# A nanobody against a Tessaracoccus helix-turn-helix protein

A glutamate projects from one helix of the target, a helix-turn-helix protein from Tessaracoccus, and offers hydrogen bonds to the nanobody's CDR2 loop. All structures and binding outcomes here come from computation, not measurement.

Target, possibly one domain of the protein: MGMSVAQRLREARVAAGLTQAQLAARLGVADGTRVAAWEHGRATPHPATWAAICSLLDTDLEEPGEVTLRSLRLRRGLTPEDVAAELGVAAVTVRRWESGAHRPRARHAQRLAQLYGVATLLEMTERH

Starting nanobody: QVKLQESGGGLVQPGESLTLSCAVSVRGPIPLYMGWYRQAPGKQREMVASISILGNAKYLDSVKGRFTVSRDNTKNTVKLQMNSLKPEDTAIYYCNAQRRYGDITLQYWGQGTQVTVSS

The two are predicted to dock like this:
């Protein structure tokens, strides 16, 4: 078992030269106590917050949990309606992609990858 | 890491056109939203134009029909075409990029380029 996510967060923050308070300020959270809780394993950041931390620290920390269309959308803070508006489709279509009832065709899959900030959807499962 | 560098500002006469350009250096995912803000002396900075990663644009009402924002995700550039310029368009124009993660928005700013529309 390698270093914990909490330990890797602390190391990445220190490597970026930031205090816990400075990281909290850049994330727009109240103060460094939230960051301290994450670093001590007392709390786990929401997936979207985790993605923001990795982006801010310019690091590729391993994210726990399954990578799905739903989780990628949630990392961007988007509703199905937001995605639908960006792609010019119905919101029910986005929900059907996430449930696995339909698979997005190549055109939509490419646009989803761009919207979600990933290189490809190759690691996607149709579940969830 | 997102770094932004504007160019294309200058002094023009009313009714003339300018094209602002922003060179974007990105490590990691390309920003979800990019665009232009402006700040006139004594006023608050305001959004002029915003464009999503998929090319969907939004504009300040007073510039609709005169200004066009575009982005090229391959060349990592953002442009603002400004037509029919008016003295009230005089401001420092800032390139802006946003990465959005839930309710957290990370914003990145350029240093600004001056646009002056004289009488």
């Amino acid at each position: 078992m390698g270093m914990s996510v909490a330990q890797r967060l602390r190391e990445a923050r220190v490597a970026a030269g930031l205090t816990q308070a400075q990281l909290a300020a850049r994330l727009g959270v109240a103060d460094g106590t939230r960051v301290a809780a994450w670093e001590h394993g007392r709390a786990t950041p929401h997936p979207a917050t985790w993605a923001a931390i990795c982006s801010l620290l310019d690091t590729d920390l391993e994210e726990p949990g399954e990578v799905t269309l739903r989780s990628l959308r949630l990392r961007r803070g988007l509703t199905p309606e937001d995605v639908a508006a960006e792609l010019g489709v119905a919101a029910v279509t986005v929900r059907r992609w996430e449930s696995g009832a339909h698979r997005p065709r190549a055109r939509h899959a490419q646009r989803l990858a761009q919207l979600y900030g990933v290189a490809t959807l190759l690691e996607m499962t149709e579940r969830h | 890491q997102v770094k932004l560098q504007e160019s294309g500002g200058g002094l023009v006469q009313p009714g003339e056109s300018l094209t602002l350009s922003c060179a974007v250096s990105v490590r990691g995912p390309i920003p979800l939203y990019m665009g232009w803000y402006r700040q006139a002396p004594g006023k608050q900075r305001e959004m002029v134009a915003s464009i999503s990663i998929l090319g969907n644009a939004k504009y300040l009402d007073s510039v609709k029909g005169r200004f066009t924002v575009s982005r090229d995700n391959t060349k990592n550039t953002v442009k603002l075409q400004m037509n029919s310029l008016k003295p009230e368009d005089t401001a420092i124009y800032y390139c802006n990029a946003q990465r959005r993660y839930g309710d957290i928005t990370l914003q990145y700013w350029g240093q600004g380029t001056q646009v002056t529309v004289s009488s």

That glutamate is E86. Elsewhere, CDR1 reaches target D58, and CDR3 lies along the helix bearing target A52 and S55. Each trial mutates the working design, the best nanobody so far.

## CDR2 and its neighbouring loops

What do L54→K, N56→D and Y101→H do? L54 rests against target E86, R111 and L115, N56 hydrogen-bonds to E86, and Y101 covers target A51 and A52 while hydrogen-bonding to S55.

Prediction: The modelled interface deteriorates. No reliable pose emerges, though an aspartate at 56 may repel E86.

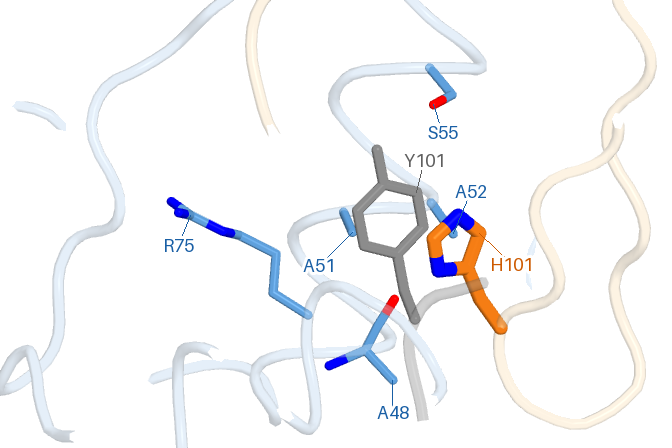
Y101→H, with the old side chain gray, the new one orange, and target residues including A52 and S55 blue. These views use one predicted model apiece and draw its polar contacts as dashes; the text counts only contacts that most of the models share.

How do P29→G, L32→Y and D103→P fare? P29 grazes target R76 and G117, L32 grazes target R76 and L115, and D103 has no lasting contact.

Prediction: They are expected to be harmful. The nanobody's placement becomes uncertain, perhaps because exchanging prolines reshapes the loops.

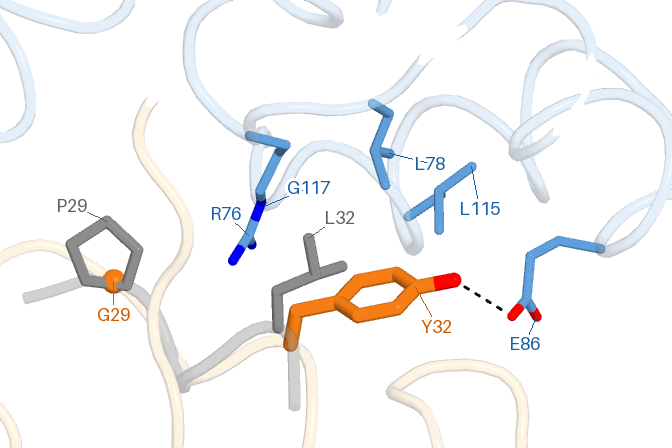
L32→Y and P29→G near target R76, L115 and G117.

What about L54→F, R99→K and L106→A? L54 sits against target L115, R99 hydrogen-bonds to target S55, and L106 meets target L56.

Prediction: Computed affinity decreases, and the binding geometry is unresolved. The shorter lysine and alanine may fail to reach their partners.

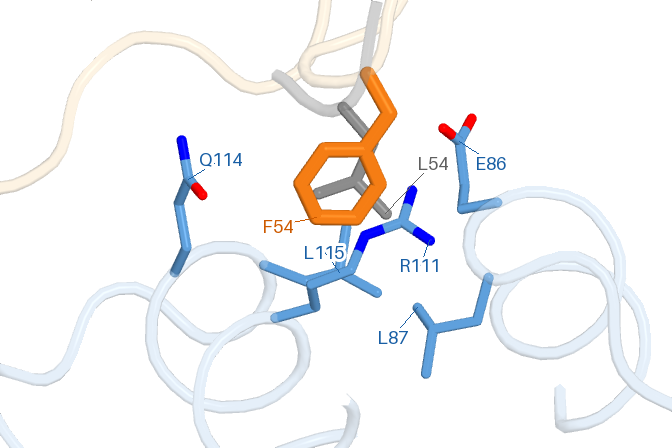
L54→F among target E86, R111 and L115.

What follows from L32→K, I53→S and Y101→F? L32 brushes target R76, I53 leans on target Q114 and L115, and Y101 hydrogen-bonds to target S55.

Prediction: The modelled interface deteriorates, leaving no trustworthy contacts. Serine plausibly gives up nonpolar packing, while lysine brings a positive charge near R76.

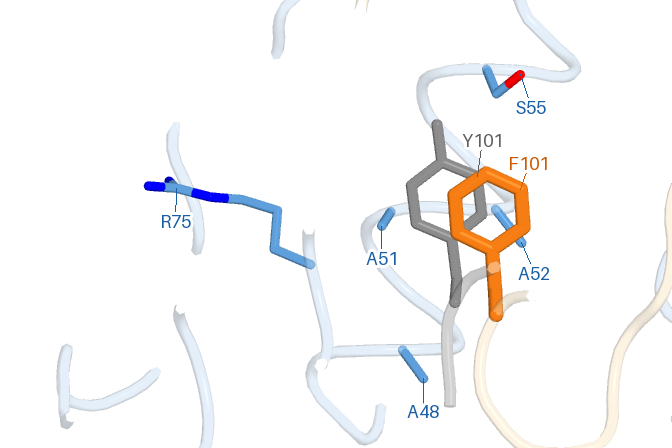
Y101→F beside target A51, A52 and S55.

How does the design respond to N56→K and R100→N? N56 hydrogen-bonds to the side chain and backbone of target E86, while R100 skims target R75, R76 and G77.

Prediction: The pair is predicted to be harmful. No clear pose results. Lysine complements E86 in charge but may not reproduce asparagine's bonding geometry.

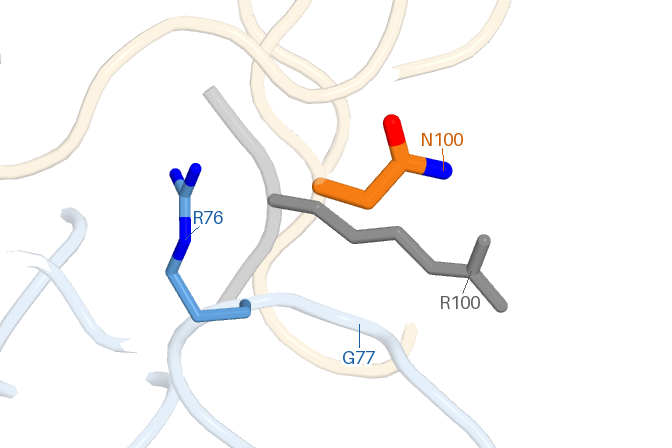
R100→N near target R76 and G77.

What happens with R27→Q, S52→Y and L54→V? R27 forms a salt bridge with target D58, S52 hydrogen-bonds to target E86, and L54 lies against that same glutamate.

Prediction: Modelled affinity decreases, with no dependable placement. Glutamine cannot form a salt bridge, and tyrosine may be too large for the serine's place.

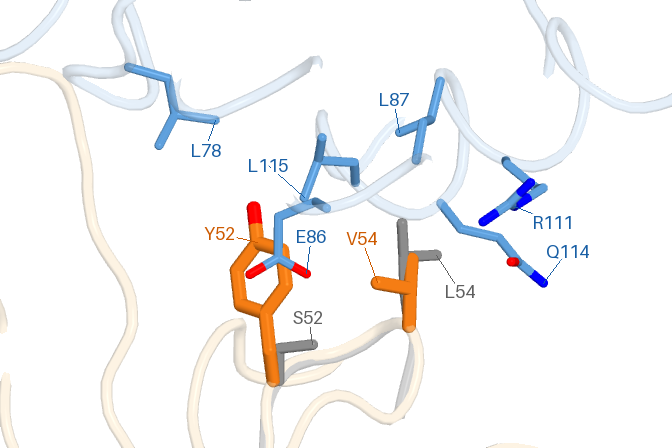
L54→V and S52→Y, overlaid on the working design's pose, near target E86 and L115.

What is the effect of I30→E, L54→D and R100→E? I30 and R100 lightly contact target R76, and L54 lies against target E86 and L115.

Prediction: The modelled interface deteriorates. The pose is uncertain, but the added negative charge probably suits the acidic E86 region poorly.

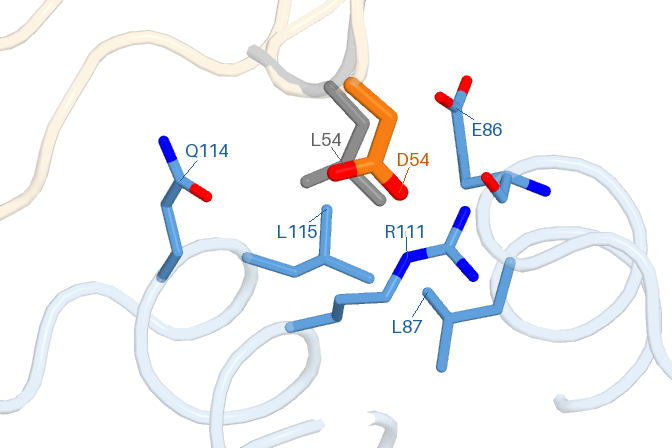
L54→D among target E86, R111 and L115.

What comes of P29→G with S52→P? P29 grazes target R76, and S52 hydrogen-bonds to target E86.

Prediction: Expected affinity decreases, and the nanobody finds no settled position. Proline lacks serine's hydroxyl and may also distort CDR2.

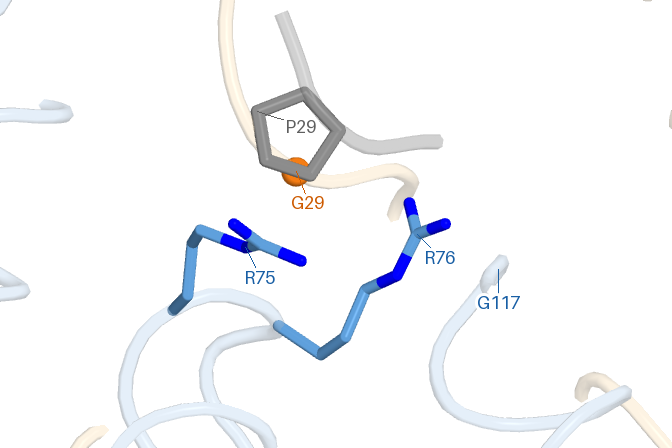
P29→G near target R75, R76 and G117.

How do P29→T, L32→F and L54→Y play out? P29 and L32 only brush target R76, whereas L54 nestles against target R111 and L115.

Prediction: The set is computed to be harmful. Without a credible pose, crowding by the new rings is only a guess.

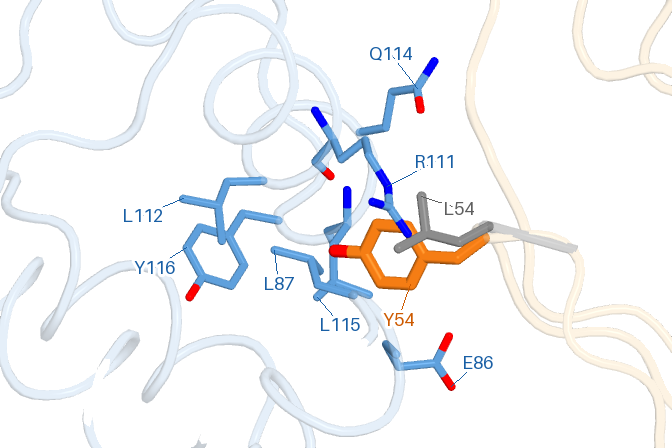
L54→Y, overlaid on the working design's pose, near target R111, Q114 and L115.

## CDR3 and the helix around target S55

What do I30→L and Y101→F do together? I30 skims target R76, and Y101 covers target A51 and A52 and hydrogen-bonds to S55.

Prediction: They are predicted to be harmless, leaving the outcome about the same, and are not kept. F101 loses the hydrogen bond but contacts target A48, A51, A52 and S55. L30 gains a backbone hydrogen bond to R76, as does binder G102 to target L74. The tyrosine hydroxyl seems dispensable, unless these gains mask its loss.

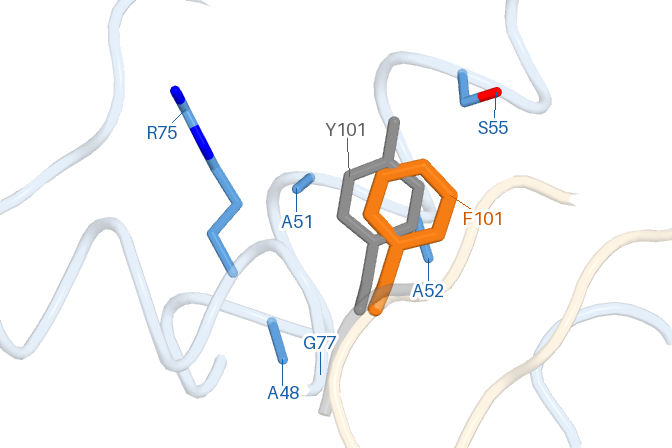
Y101→F beside target A48, A51, A52 and S55.

And L54→K with Y101→G? L54 meets target E86, R111 and L115, and Y101 lies over target A51, A52 and S55.

Prediction: The modelled interface deteriorates, so the starting nanobody remains the working design. No pose is convincing. Glycine presumably leaves the helix uncovered, and lysine may be unwelcome beside R111.

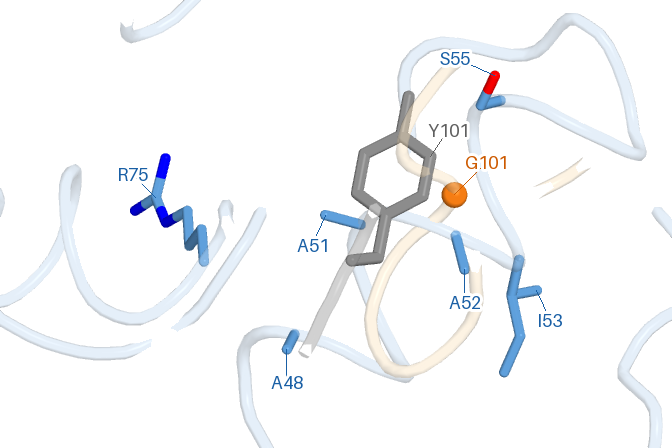
Y101→G, overlaid on the working design's pose, near target A52 and S55.

What results from L32→A and Y101→I? L32 grazes target R76 and L115, while Y101 rests on target A51 and A52 and hydrogen-bonds to S55.

Prediction: Computed affinity increases greatly, and this becomes the working design. The pose shifts, with I101 against target A52, S55 and L56, and A32 just reaching target L78. Binder R27 loses its salt bridge to target D58, but the backbones of R27 and G28 now hydrogen-bond to D58, and binder V2 touches it. Smaller nonpolar side chains may let the loops settle better, though neither mutation can be credited alone.

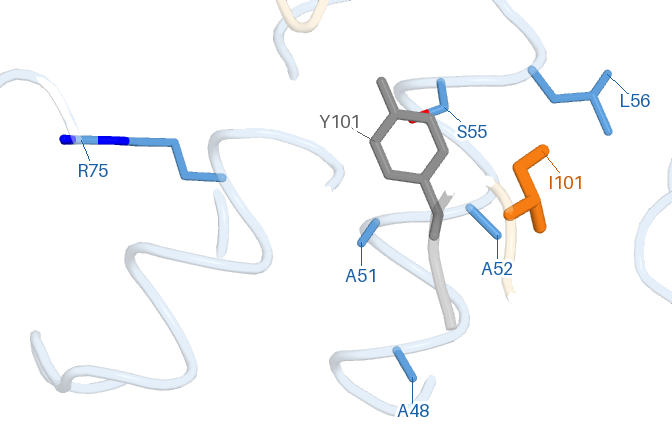
Y101→I beside target A52, S55 and L56.

## CDR1 and the target surface around D58 and R76

What do R27→H, Y33→R and L54→V bring? R27 hydrogen-bonds through its backbone to target D58, and Y33 brushes target D82. L54 now makes a backbone hydrogen bond to target E86 and contacts Q114 and L115.

Prediction: The modelled interface deteriorates sharply. No reliable pose explains why, although valine may not match leucine's reach.

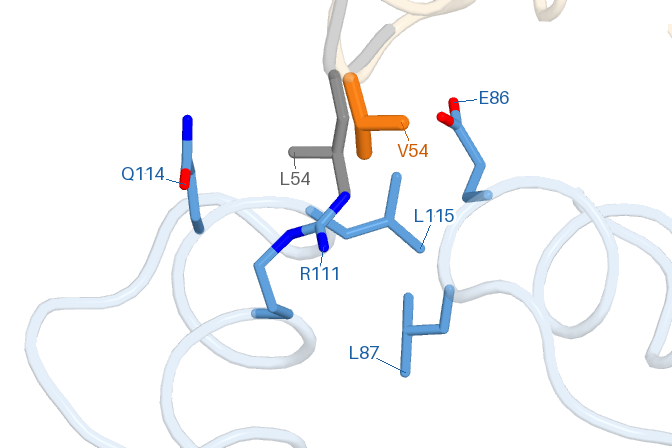
L54→V, overlaid on the working design's pose, near target E86, Q114 and L115.

How about P29→F and I30→P? P29 fits against target C54, S55 and R76, and I30 also leans on R76.

Prediction: The pair is expected to be harmful. F29 contacts target R75 and R76 but leaves C54 and S55, and P30 hardly reaches R76. Binder G28 gains a backbone-to-backbone bond with target D58, while binder V2, I53 and R99 lose contacts. Moving the proline may alter how the whole nanobody sits.

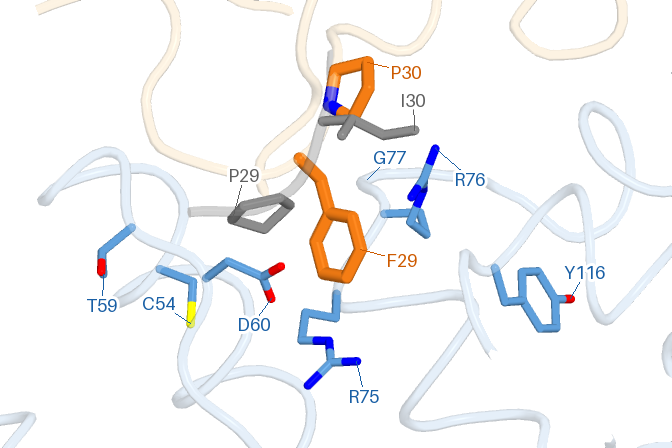
P29→F and I30→P near target C54, R75 and R76.

What changes with R27→K, N56→R and I101→Q? R27 contacts target D58, N56 hydrogen-bonds to target E86, and I101 covers target A52, S55 and L56.

Prediction: Modelled affinity decreases steeply, even though R56 forms a salt bridge with E86 and K27 lies against target D58 and T59. Q101 only skims its helix, and the backbone bonds from binder positions 27 and 28 to D58 disappear. These losses probably outweigh the new charge pair.

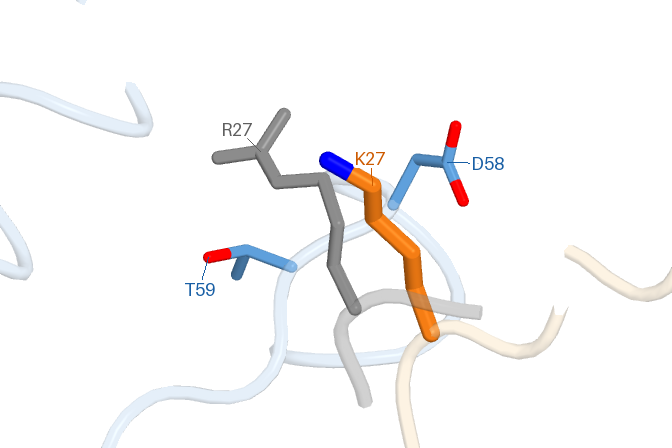
R27→K beside target D58 and T59.

Where do G28→Y, R100→T and G102→A lead? The backbone of G28 hydrogen-bonds to target D58, R100 now forms a salt bridge with target D82, and G102 grazes target T79.

Prediction: The modelled interface improves, and all three mutations join the working design. Y28 keeps the backbone bond and spreads over target D58, T59 and D60. T100 trades the salt bridge for contact with T79, and A102 brushes target A48 and A52. Binder V2, R27 and P29 lose some packing. The tyrosine's broad surface may compensate, but its share is not isolated.

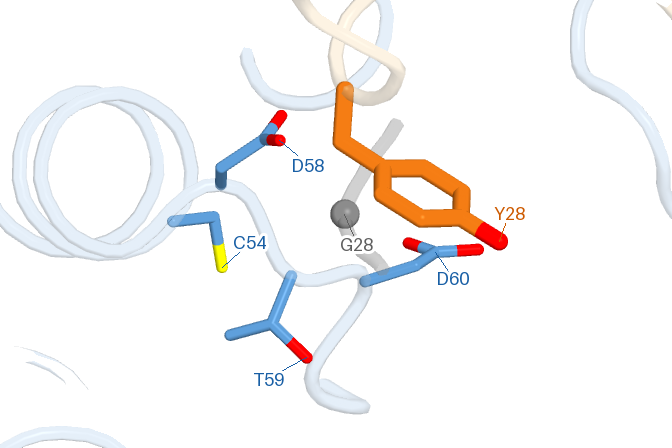
G28→Y beside target D58, T59 and D60.

What do R27→I, Y28→N and T105→Y do? R27 and Y28 make backbone hydrogen bonds to target D58, Y28 also covers T59 and D60, and T105 skims target T79.

Prediction: They are predicted to be very harmful. I27 and Y105 hold no stable contact, and N28 merely grazes target S55. Losing the hold on the D58 loop is the likely cause.

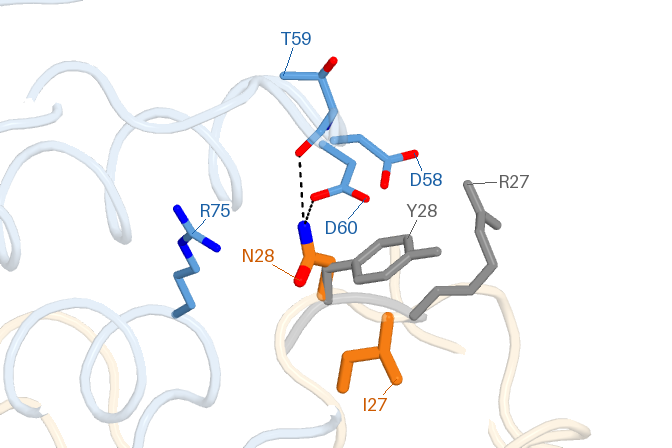
Y28→N and R27→I near target D58, T59 and D60.

## The whole interface

The best design carries L32→A and Y101→I, followed by G28→Y, R100→T and G102→A. Its predicted interface is far better than the starting one, though modelled with only moderate confidence.

Final nanobody: QVKLQESGGGLVQPGESLTLSCAVSVRYPIPAYMGWYRQAPGKQREMVASISILGNAKYLDSVKGRFTVSRDNTKNTVKLQMNSLKPEDTAIYYCNAQRTIADITLQYWGQGTQVTVSS

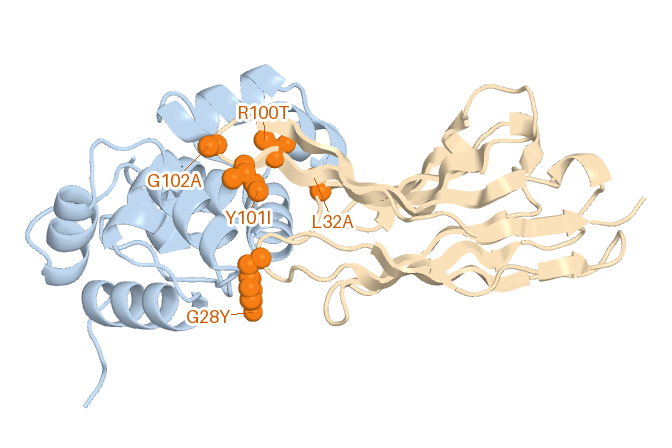
The final complex, with the target pale blue, the binder pale orange and side chains that differ from the start as orange spheres.

Around target E86, the predictions favor small hydrogen-bonding side chains, binder S52 and N56, with aliphatic I53 and L54 against target L115. Binder Y33 adds a hydrogen bond to target D82.

At the target's D58 loop, they favor backbone hydrogen bonds from binder positions 27 and 28, with an aromatic ring at 28. Binder P29 and I30 supply nonpolar contact with target R76. In CDR3, a compact hydrophobic residue at 101 suits target A52 and S55, in company with a small residue at binder position 32, and T100 meets target T79.

Because mutations come in groups, the cautions are tentative. Every trial replacing S52, I53, L54, N56 or P29 fares worse, as does every one placing glycine, histidine or glutamine at 101. Both improvements give up a salt bridge, so the predictions favor close fit and hydrogen bonding over pairing charges for their own sake.